User: The target is a head-tail connector protein from Bacteroides: MSELRVVTLDELKAQMRVDFEDEDDIITLYGSAAEDAIIEGTHRTLDELKRMGYAEKNGGSQEGELFPDRLKLAILILAAHNYRNREPVASVAQNSVPYSLEVYCKPYRKLTDREV

The starting design is a 94-residue minibinder: SVDELMEELTEEFIEELENYPEFKENIPTIRKLLKRVLRNFRPTIVGMPPPGQELFIKRIMKRFLKLVLKKYAPDLSPEKVEKIEKEFDEFLFN

A model of the two together, with the target as the first chain:
């Protein structure tokens, strides 16, 4: 059950507004895949992101590690979005990827990435 | 295209899964579930460079196998579970 690197199962379930346990495995799948997508999209390592997050809250200090709150929120939003779209009759509003994910991720993206 | 890649990798995964009699009666259900999971991640996959698309889909499939083992083959010994996971890992990434 330690497939999650950043978010917890409880945080995922709170974001999804789920209070039952019979979908814990699939919720973990959506969560861990969302972590992969968000972290890989920054082109940075997890350790790098944790130092950036710590520095944001501690005046630029590099002495600690704390995953950035905005990226954690992006992970939770993406996971919940994808979880909701698994239903047979998804509303039109639920079929679109939240545009705000780019806003959350862009400040952390590695500036020297040439792949575009 | 991403849709072709997802379809090809799904069928390759299912064909490999068919080698294990433990899943035989559930293959149609497992296929449908995998297709739905990948469809839910389609917007994310499309946004990736092509080499990353395949790698990301395969990572989902590896995680999906853990779910399949728990749900459709819960009585397998830990040793058999580990063997199946190793064989799929080699299939997906080698």
């Amino acid at each position: 059950m330690s497939e999650l690197r950043v978010v917890t199962l409880d945080e995922l379930k709170a974001q999804m507004r789920v209070d039952f346990e019979d979908e814990d495995d699939i919720i973990t799948l959506y969560g861990s895949a969302a972590e992969d997508a968000i972290i890989e999209g920054t082109h940075r390592t997890l350790d790098e992101l944790k130092r950036m997050g710590y520095a944001e809250k501690n005046g630029g200090s590099q002495e600690g590690e704390l995953f950035p709150d905005r990226l954690k929120l992006a992970i939770l939003i993406l996971a919940a979005h994808n979880y909701r779209n698994r239903e047979p009759v998804a509303s039109v509003a639920q079929n679109s990827v939240p545009y705000s994910l780019e806003v959350y991720c862009k400040p952390y993206r590695k500036l020297t990435d040439r792949e575009v | 295209s991403v849709d072709e890649l997802m379809e090809e990798l799904t069928e390759e995964f299912i064909e490999e899964l068919e080698n294990y009699p433990e899943f035989k009666e559930n293959i149609p259900t497992i296929r449908k579930l995998l297709k739905r999971v990948l469809r839910n991640f389609r917007p994310t996959i499309v946004g990736m460079p092509p080499p990353g698309q395949e790698l990301f889909i395969k990572r989902i499939m590896k995680r999906f196998l853990k779910l399949v083992l728990k749900k459709y083959a819960p009585d397998l010994s830990p040793e058999k579970v580990e063997k199946i996971e190793k064989e799929f890992d080699e299939f997906l990434f080698n």

Where does it sit?

Model: The structures and binding outcomes here are all model predictions, so experiments might show something different. The binder's second and third helices lie against the target's helix from Asp25 to Glu40 and reach the region around its Asn82 and Arg86. Binder Val37, Phe41, Phe56 and Leu67 make nonpolar contacts, while binder Asn40 hydrogen-bonds to target Tyr30. Arginines and lysines on the binder's third helix pair with target Glu3, Asp25, Asp36 and Glu40.

User: What does L55R/K71R do to the binder?

Model: This mutant outperforms the starting design in silico and becomes the best design so far. Both positions are in the third helix. Binder Lys71 has no lasting target contact, but Arg71 forms a salt bridge with target Asp25, which binder Lys70 releases. Arginine's longer reach may suit that carboxylate. Position 55 makes no steady contact either way, though the substitutions are not tested separately.

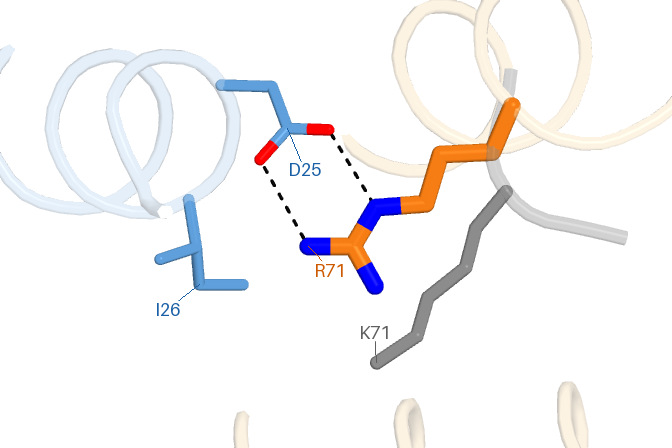
K71R near target Asp25 and Ile26, with the old side chain gray, the new one orange and target residues blue. Dashes in these pictures mark polar contacts in a single prediction; the text goes by what most predictions agree on, which may be fewer bonds.

User: What about adding F56L/R63A/K66V?

Model: It is predicted to be beneficial, and all three are kept. Binder Leu56 retains phenylalanine's contacts with target Asp36 and Ala37 but leaves Ala33. Ala63 gives up arginine's bonds to target Glu3, Ser32 and Asp36, but also removes a positive charge near target Arg5. Val66 loses lysine's contact with target Glu3. Meanwhile, binder Phe41 gains target Ala34 and Leu78, so smaller side chains may let the helices settle closer.

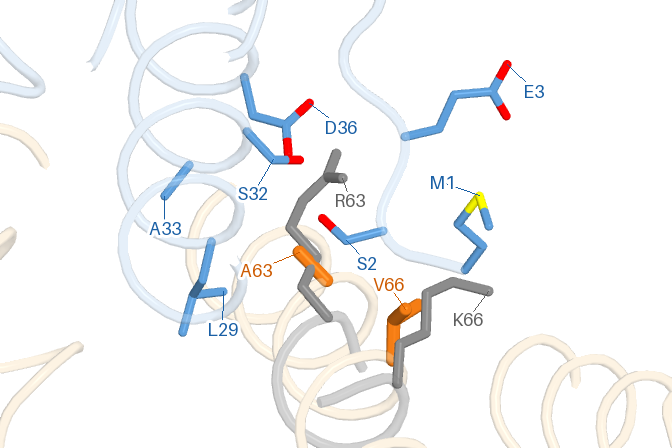
R63A/K66V with target Glu3, Leu29, Ser32 and Asp36.

User: And N40Q/F41L, in the second helix?

Model: That mutant is a far poorer predicted binder than the best design so far. Binder Gln40 keeps the hydrogen bond to target Tyr30 but loses asparagine's bonds to target Asn82 and Asn85. Leu41 no longer reaches target Ala34 or Leu78, probably because it fills less space than the aromatic ring.

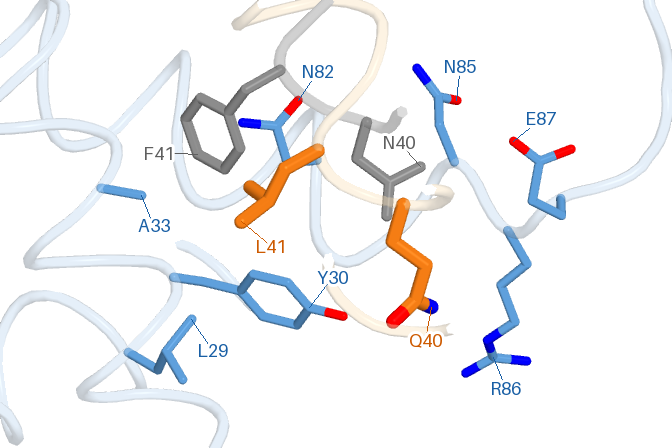
N40Q/F41L with target Tyr30, Ala33, Asn82 and Asn85.

User: How does N40Q/E85Y compare?

Model: It underperforms in silico and is dropped. Binder Gln40 now bonds to the backbone of target Asn85 and Arg86, but loses the hydrogen bonds to Tyr30 and Asn82. Tyr85, in the binder's fourth helix, rests against target Met1. Neither Gln40 mutant reproduces asparagine's network, which suggests that the shorter amide fits better.

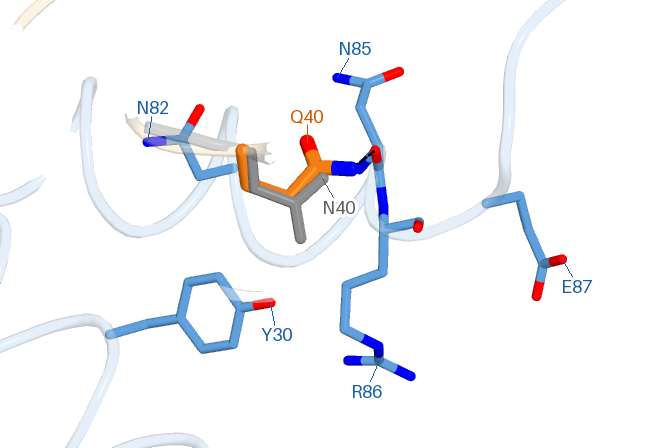
N40Q with target Tyr30, Asn82, Asn85 and Arg86.

User: What happens with R59K/A63I/R71K?

Model: This is predicted to be strongly deleterious, with no reliable placement on the target. In the best design so far, binder Arg59 lies against target Asp36, Ala63 grazes target Leu29 and Ser32, and Arg71 pairs with target Asp25. Branched isoleucine may crowd position 63, or lysine may weaken the pairing at 71, but the effects cannot be separated.

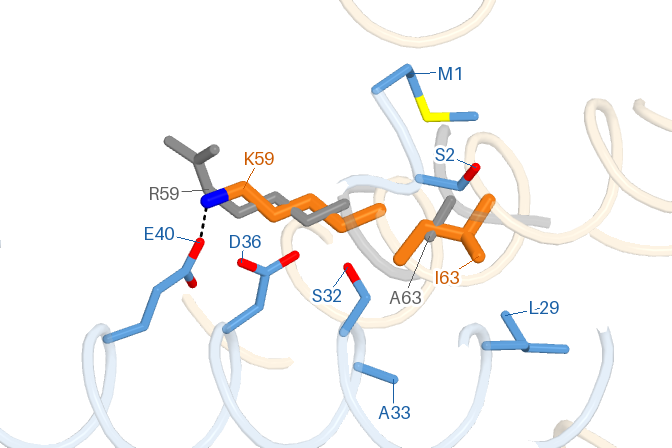
A63I/R59K with target Leu29, Ser32, Asp36 and Glu40.

User: What about L67V/K70E?

Model: It is a poorer predicted binder, so neither substitution stays. Binder Val67 touches the same target residues as leucine, Asp25, Ile26 and Leu29. Glu70 replaces a lysine that has no steady contact and puts negative charge near target Asp25, making repulsion plausible. Binder Phe41 also loses target Ala34 and Leu78.

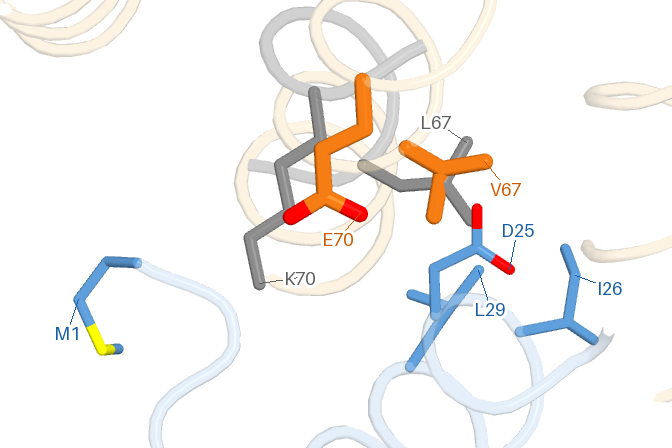
L67V/K70E with target Asp25, Ile26 and Leu29.

User: And K70H/R71D?

Model: The mutant underperforms severely in silico, and its position on the target is uncertain. Binder Lys70 has no stable contact to lose, but Arg71 is the partner of target Asp25. Aspartate there would probably turn attraction into repulsion.

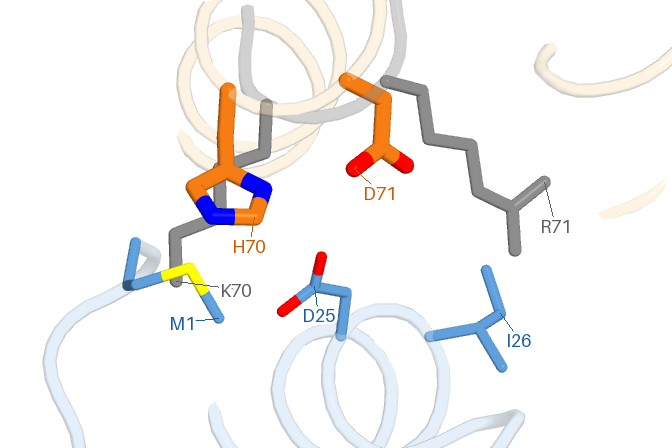
R71D/K70H with target Asp25 and Ile26.

User: What does R55P/R59H/A63V/V66I give?

Model: A much poorer predicted binder, without a trustworthy bound structure. Binder Arg55 forms a salt bridge with target Glu40 in the best design so far. Proline cannot do that and may distort the third helix. The mutant also replaces binder Arg59 beside target Asp36 and enlarges positions 63 and 66, so the cause is unresolved.

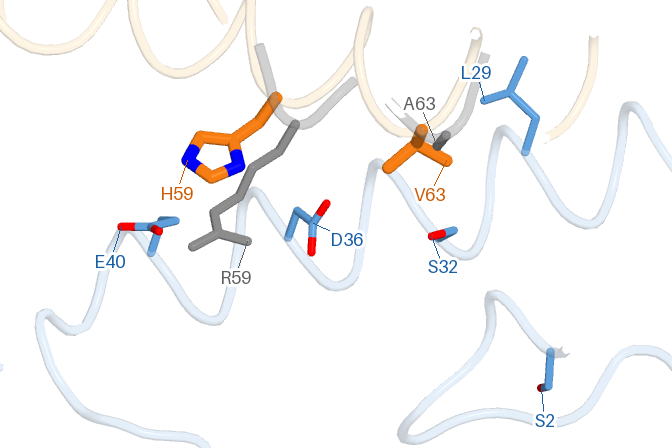
A63V/R59H with target Leu29, Ser32, Asp36 and Glu40.

User: How about R36H/L56P/R59E/E85L?

Model: The combination is predicted to be highly deleterious, and no dependable complex emerges. It replaces binder Arg36 against target Arg86, Leu56 against target Asp36 and Ala37, and Glu85, which only brushes target Met1. Pro56 could disrupt the helix, and Glu59 would face the like charge of target Asp36.

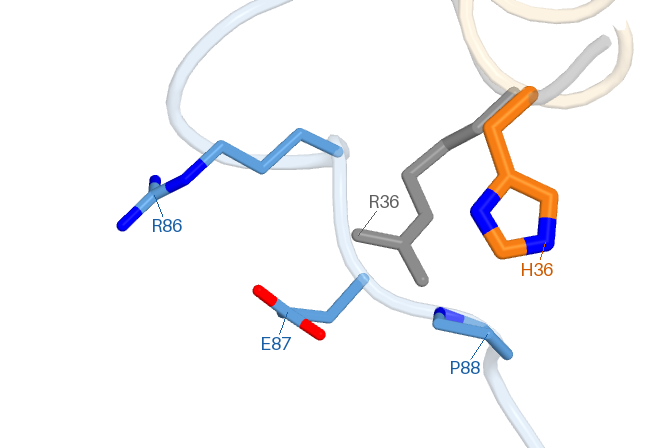
R36H with target Arg86, Glu87 and Pro88, the mutant superimposed on the earlier design's pose.

User: What is the effect of P43L/L56I?

Model: It underperforms by a wide margin in silico. Binder Leu43 touches target Asn95, whereas proline touches Ser96. Ile56 keeps leucine's contacts with target Asp36 and Ala37, and binder Phe41 loses target Ala34. These modest shifts do not explain so large a drop.

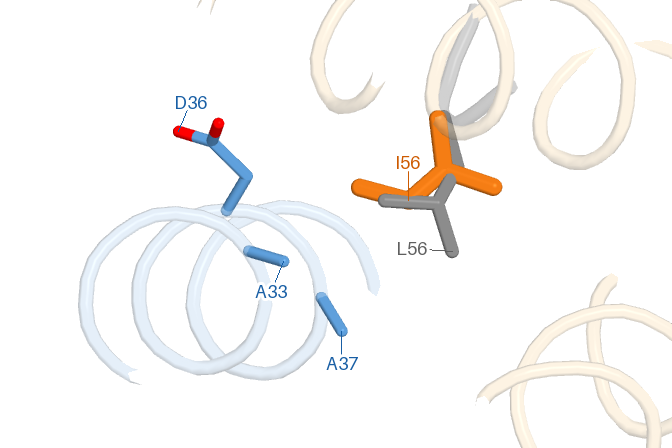
L56I with target Ala33, Asp36 and Ala37.

User: And L33W/R59Q?

Model: This is a far poorer predicted binder, with no convincing docking arrangement. Binder Leu33, in the second helix, only skims target Ile26, and tryptophan may be too bulky there. Gln59 also removes a positive charge beside target Asp36. Either could contribute.

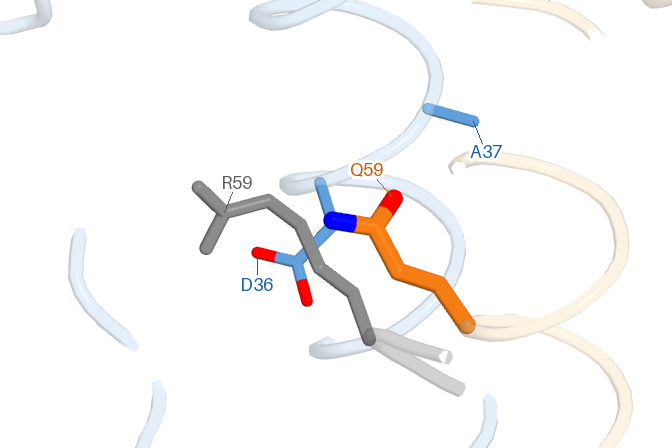
R59Q with target Asp36 and Ala37.

User: What about P43G/M48F/R59K/I60M?

Model: This mutant outperforms the best design so far in silico and takes its place. In the binder's loop, Phe48 keeps methionine's contacts with target Ala37 and Glu40 and adds Gly41, whose lack of a side chain may leave room for a ring. Binder Lys59 stays against target Asp36 without arginine's closeness to target Arg5. Met60 touches target Ala33, as isoleucine does, and Gly43 loosens proline's contact with target Ser96. The gain belongs to the set, but Lys59 is evidently tolerable in this company.

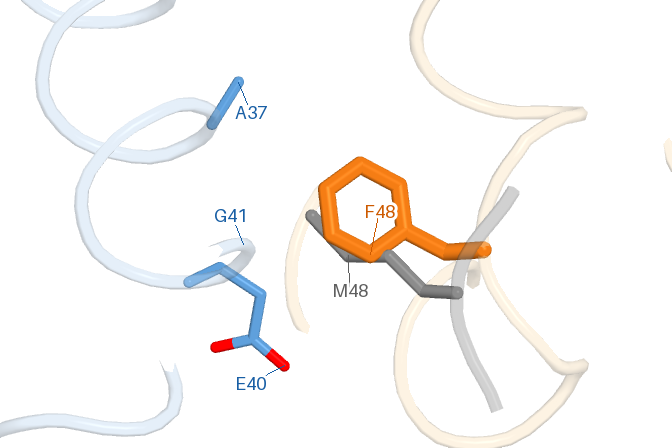
M48F with target Ala37, Glu40 and Gly41.

User: What does G47A/E85L do on top of that?

Model: It is predicted to be beneficial and is carried forward. Binder Ala47 brushes target Val97, where glycine brushes Ser96, and position 85 has no steady contact before or after. Elsewhere, binder Arg36 gains a salt bridge with target Glu87, and binder Asn40 trades a backbone hydrogen bond to target Asn85 for one to Asn82. Alanine may steady the end of the second helix, but the direct contacts do not account for the gain.

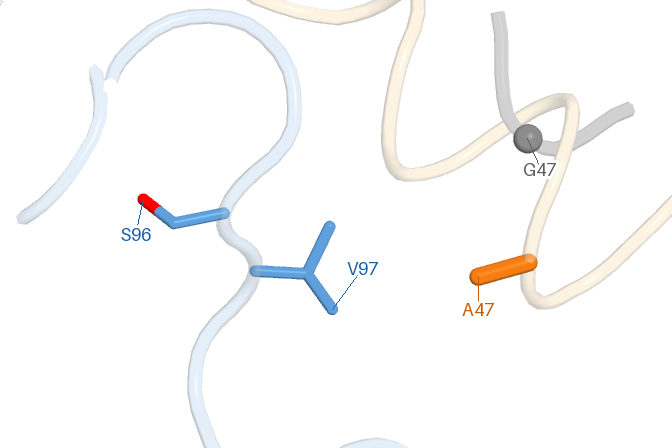
G47A with target Ser96 and Val97.

User: And F48M/E90D?

Model: The mutant is a much poorer predicted binder. In the best design so far, binder Phe48 now nestles among target Ile38, Gly41, Thr42, Leu101, Cys105 and Arg109. Met48 touches only target Glu40, and binder Arg36 loses its salt bridge. Binder position 90 has no steady contact with either side chain, so vacating that pocket is the likelier cause.

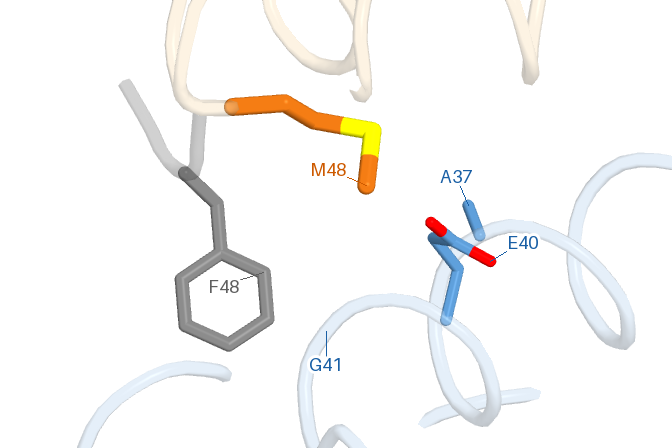
F48M with target Ala37, Glu40 and Gly41, the previous binder superimposed on the new pose.

User: How does R36V/F41L/R42V/L67Y fare?

Model: It underperforms heavily in silico. Binder Val36 still touches target Arg86 but cannot pair with Glu87. Leu41 leaves phenylalanine's site among target Tyr30, Ala33, Ala34, Leu78 and Asn82, and merely grazes Ala37. Binder Asn40 loses target Tyr30 too. Tyr67 keeps leucine's partners and position 42 has none, so the damage seems concentrated around binder positions 36 to 41.

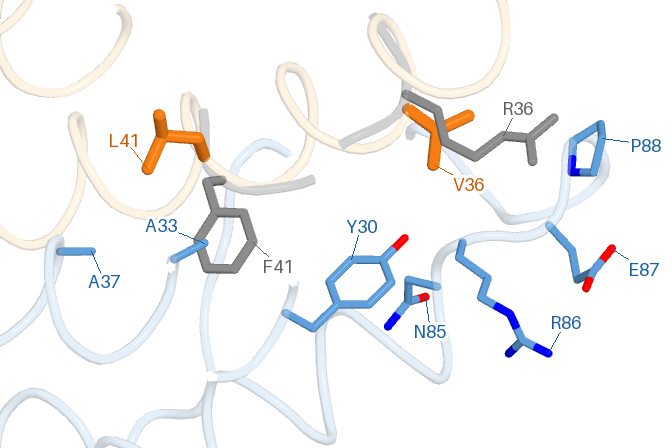
F41L/R36V with target Tyr30, Ala33, Arg86 and Glu87.

User: What about L33V/F48M/P51F?

Model: It is predicted to be strongly deleterious. Binder Met48 again leaves the pocket for target Glu40. Phe51 loses proline's contacts with target Glu40 and His43, and Val33 loses a faint one with target Ile26. Both F48M mutants suggest that the ring matters, although neither isolates it.

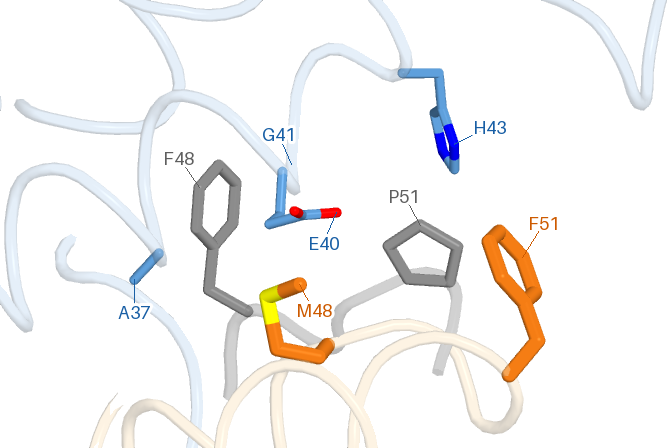
F48M/P51F with target Ala37, Glu40, Gly41 and His43, the previous binder superimposed on the new pose.

User: And A63I/V66T/L67Q?

Model: This is a far poorer predicted binder, and its bound structure is unreliable. Binder Val66 now touches target Glu3, and Leu67 covers target Asp25, Ile26 and Leu29. Polar replacements may weaken that packing. Ile63 may also fit badly against target Leu29 and Ser32: every mutant with a branched residue there does poorly, though always alongside other changes.

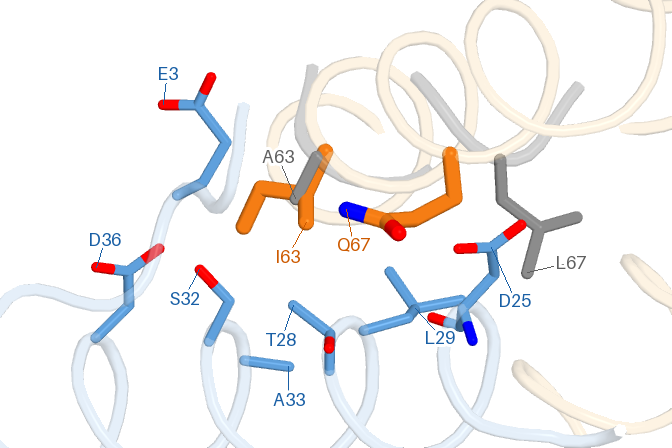
L67Q/A63I with target Asp25, Leu29, Ser32 and Ala33.

User: Which design is best overall?

Model: The one reached with G47A/E85L, which carries P43G/G47A/M48F/L55R/F56L/R59K/I60M/R63A/K66V/K71R/E85L relative to the start. It is a far better predicted binder than the starting design, with a confidently modelled interface.

Its sequence is: SVDELMEELTEEFIEELENYPEFKENIPTIRKLLKRVLRNFRGTIVAFPPPGQERLIKKMMKAFLVLVLKRYAPDLSPEKVEKILKEFDEFLFN

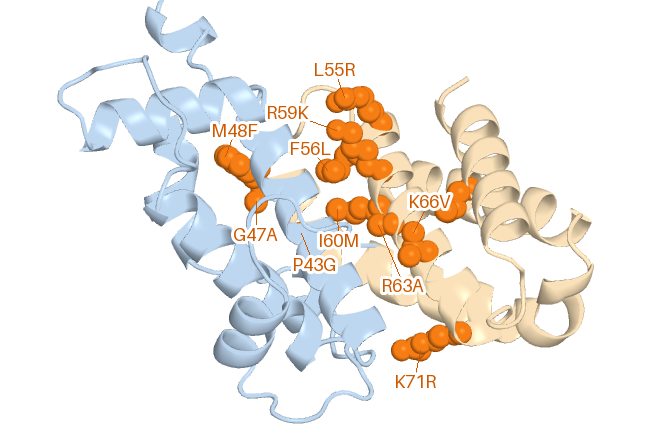
The final complex, with the target pale blue, the binder pale orange and side chains that differ from the start as orange spheres.

User: What does this target want from a binder?

Model: The predictions favor two aromatic anchors: binder Phe41 between target Tyr30, Ala34 and Leu78, and binder Phe48 in the pocket by target Ile38, Leu101 and Cys105. Binder Asn40 supplies a short amide for hydrogen bonds around target Tyr30, Asn82 and Asn85. Nonpolar binder Val37, Leu56, Met60 and Leu67 cover the target helix from Ile26 to Ala37, with a small alanine at binder position 63.

Around that core, they favor positive charges facing the target's acids: binder Arg71 with Asp25, Arg55 and Lys59 with Glu40, and Arg36 with Glu87.

They disfavor shrinking either anchor, lengthening binder Asn40, placing acids near target Asp25 or Asp36, and putting prolines or a branched residue at 63 into the binder's third helix. Because every mutant combines substitutions, these single-position preferences remain inferences.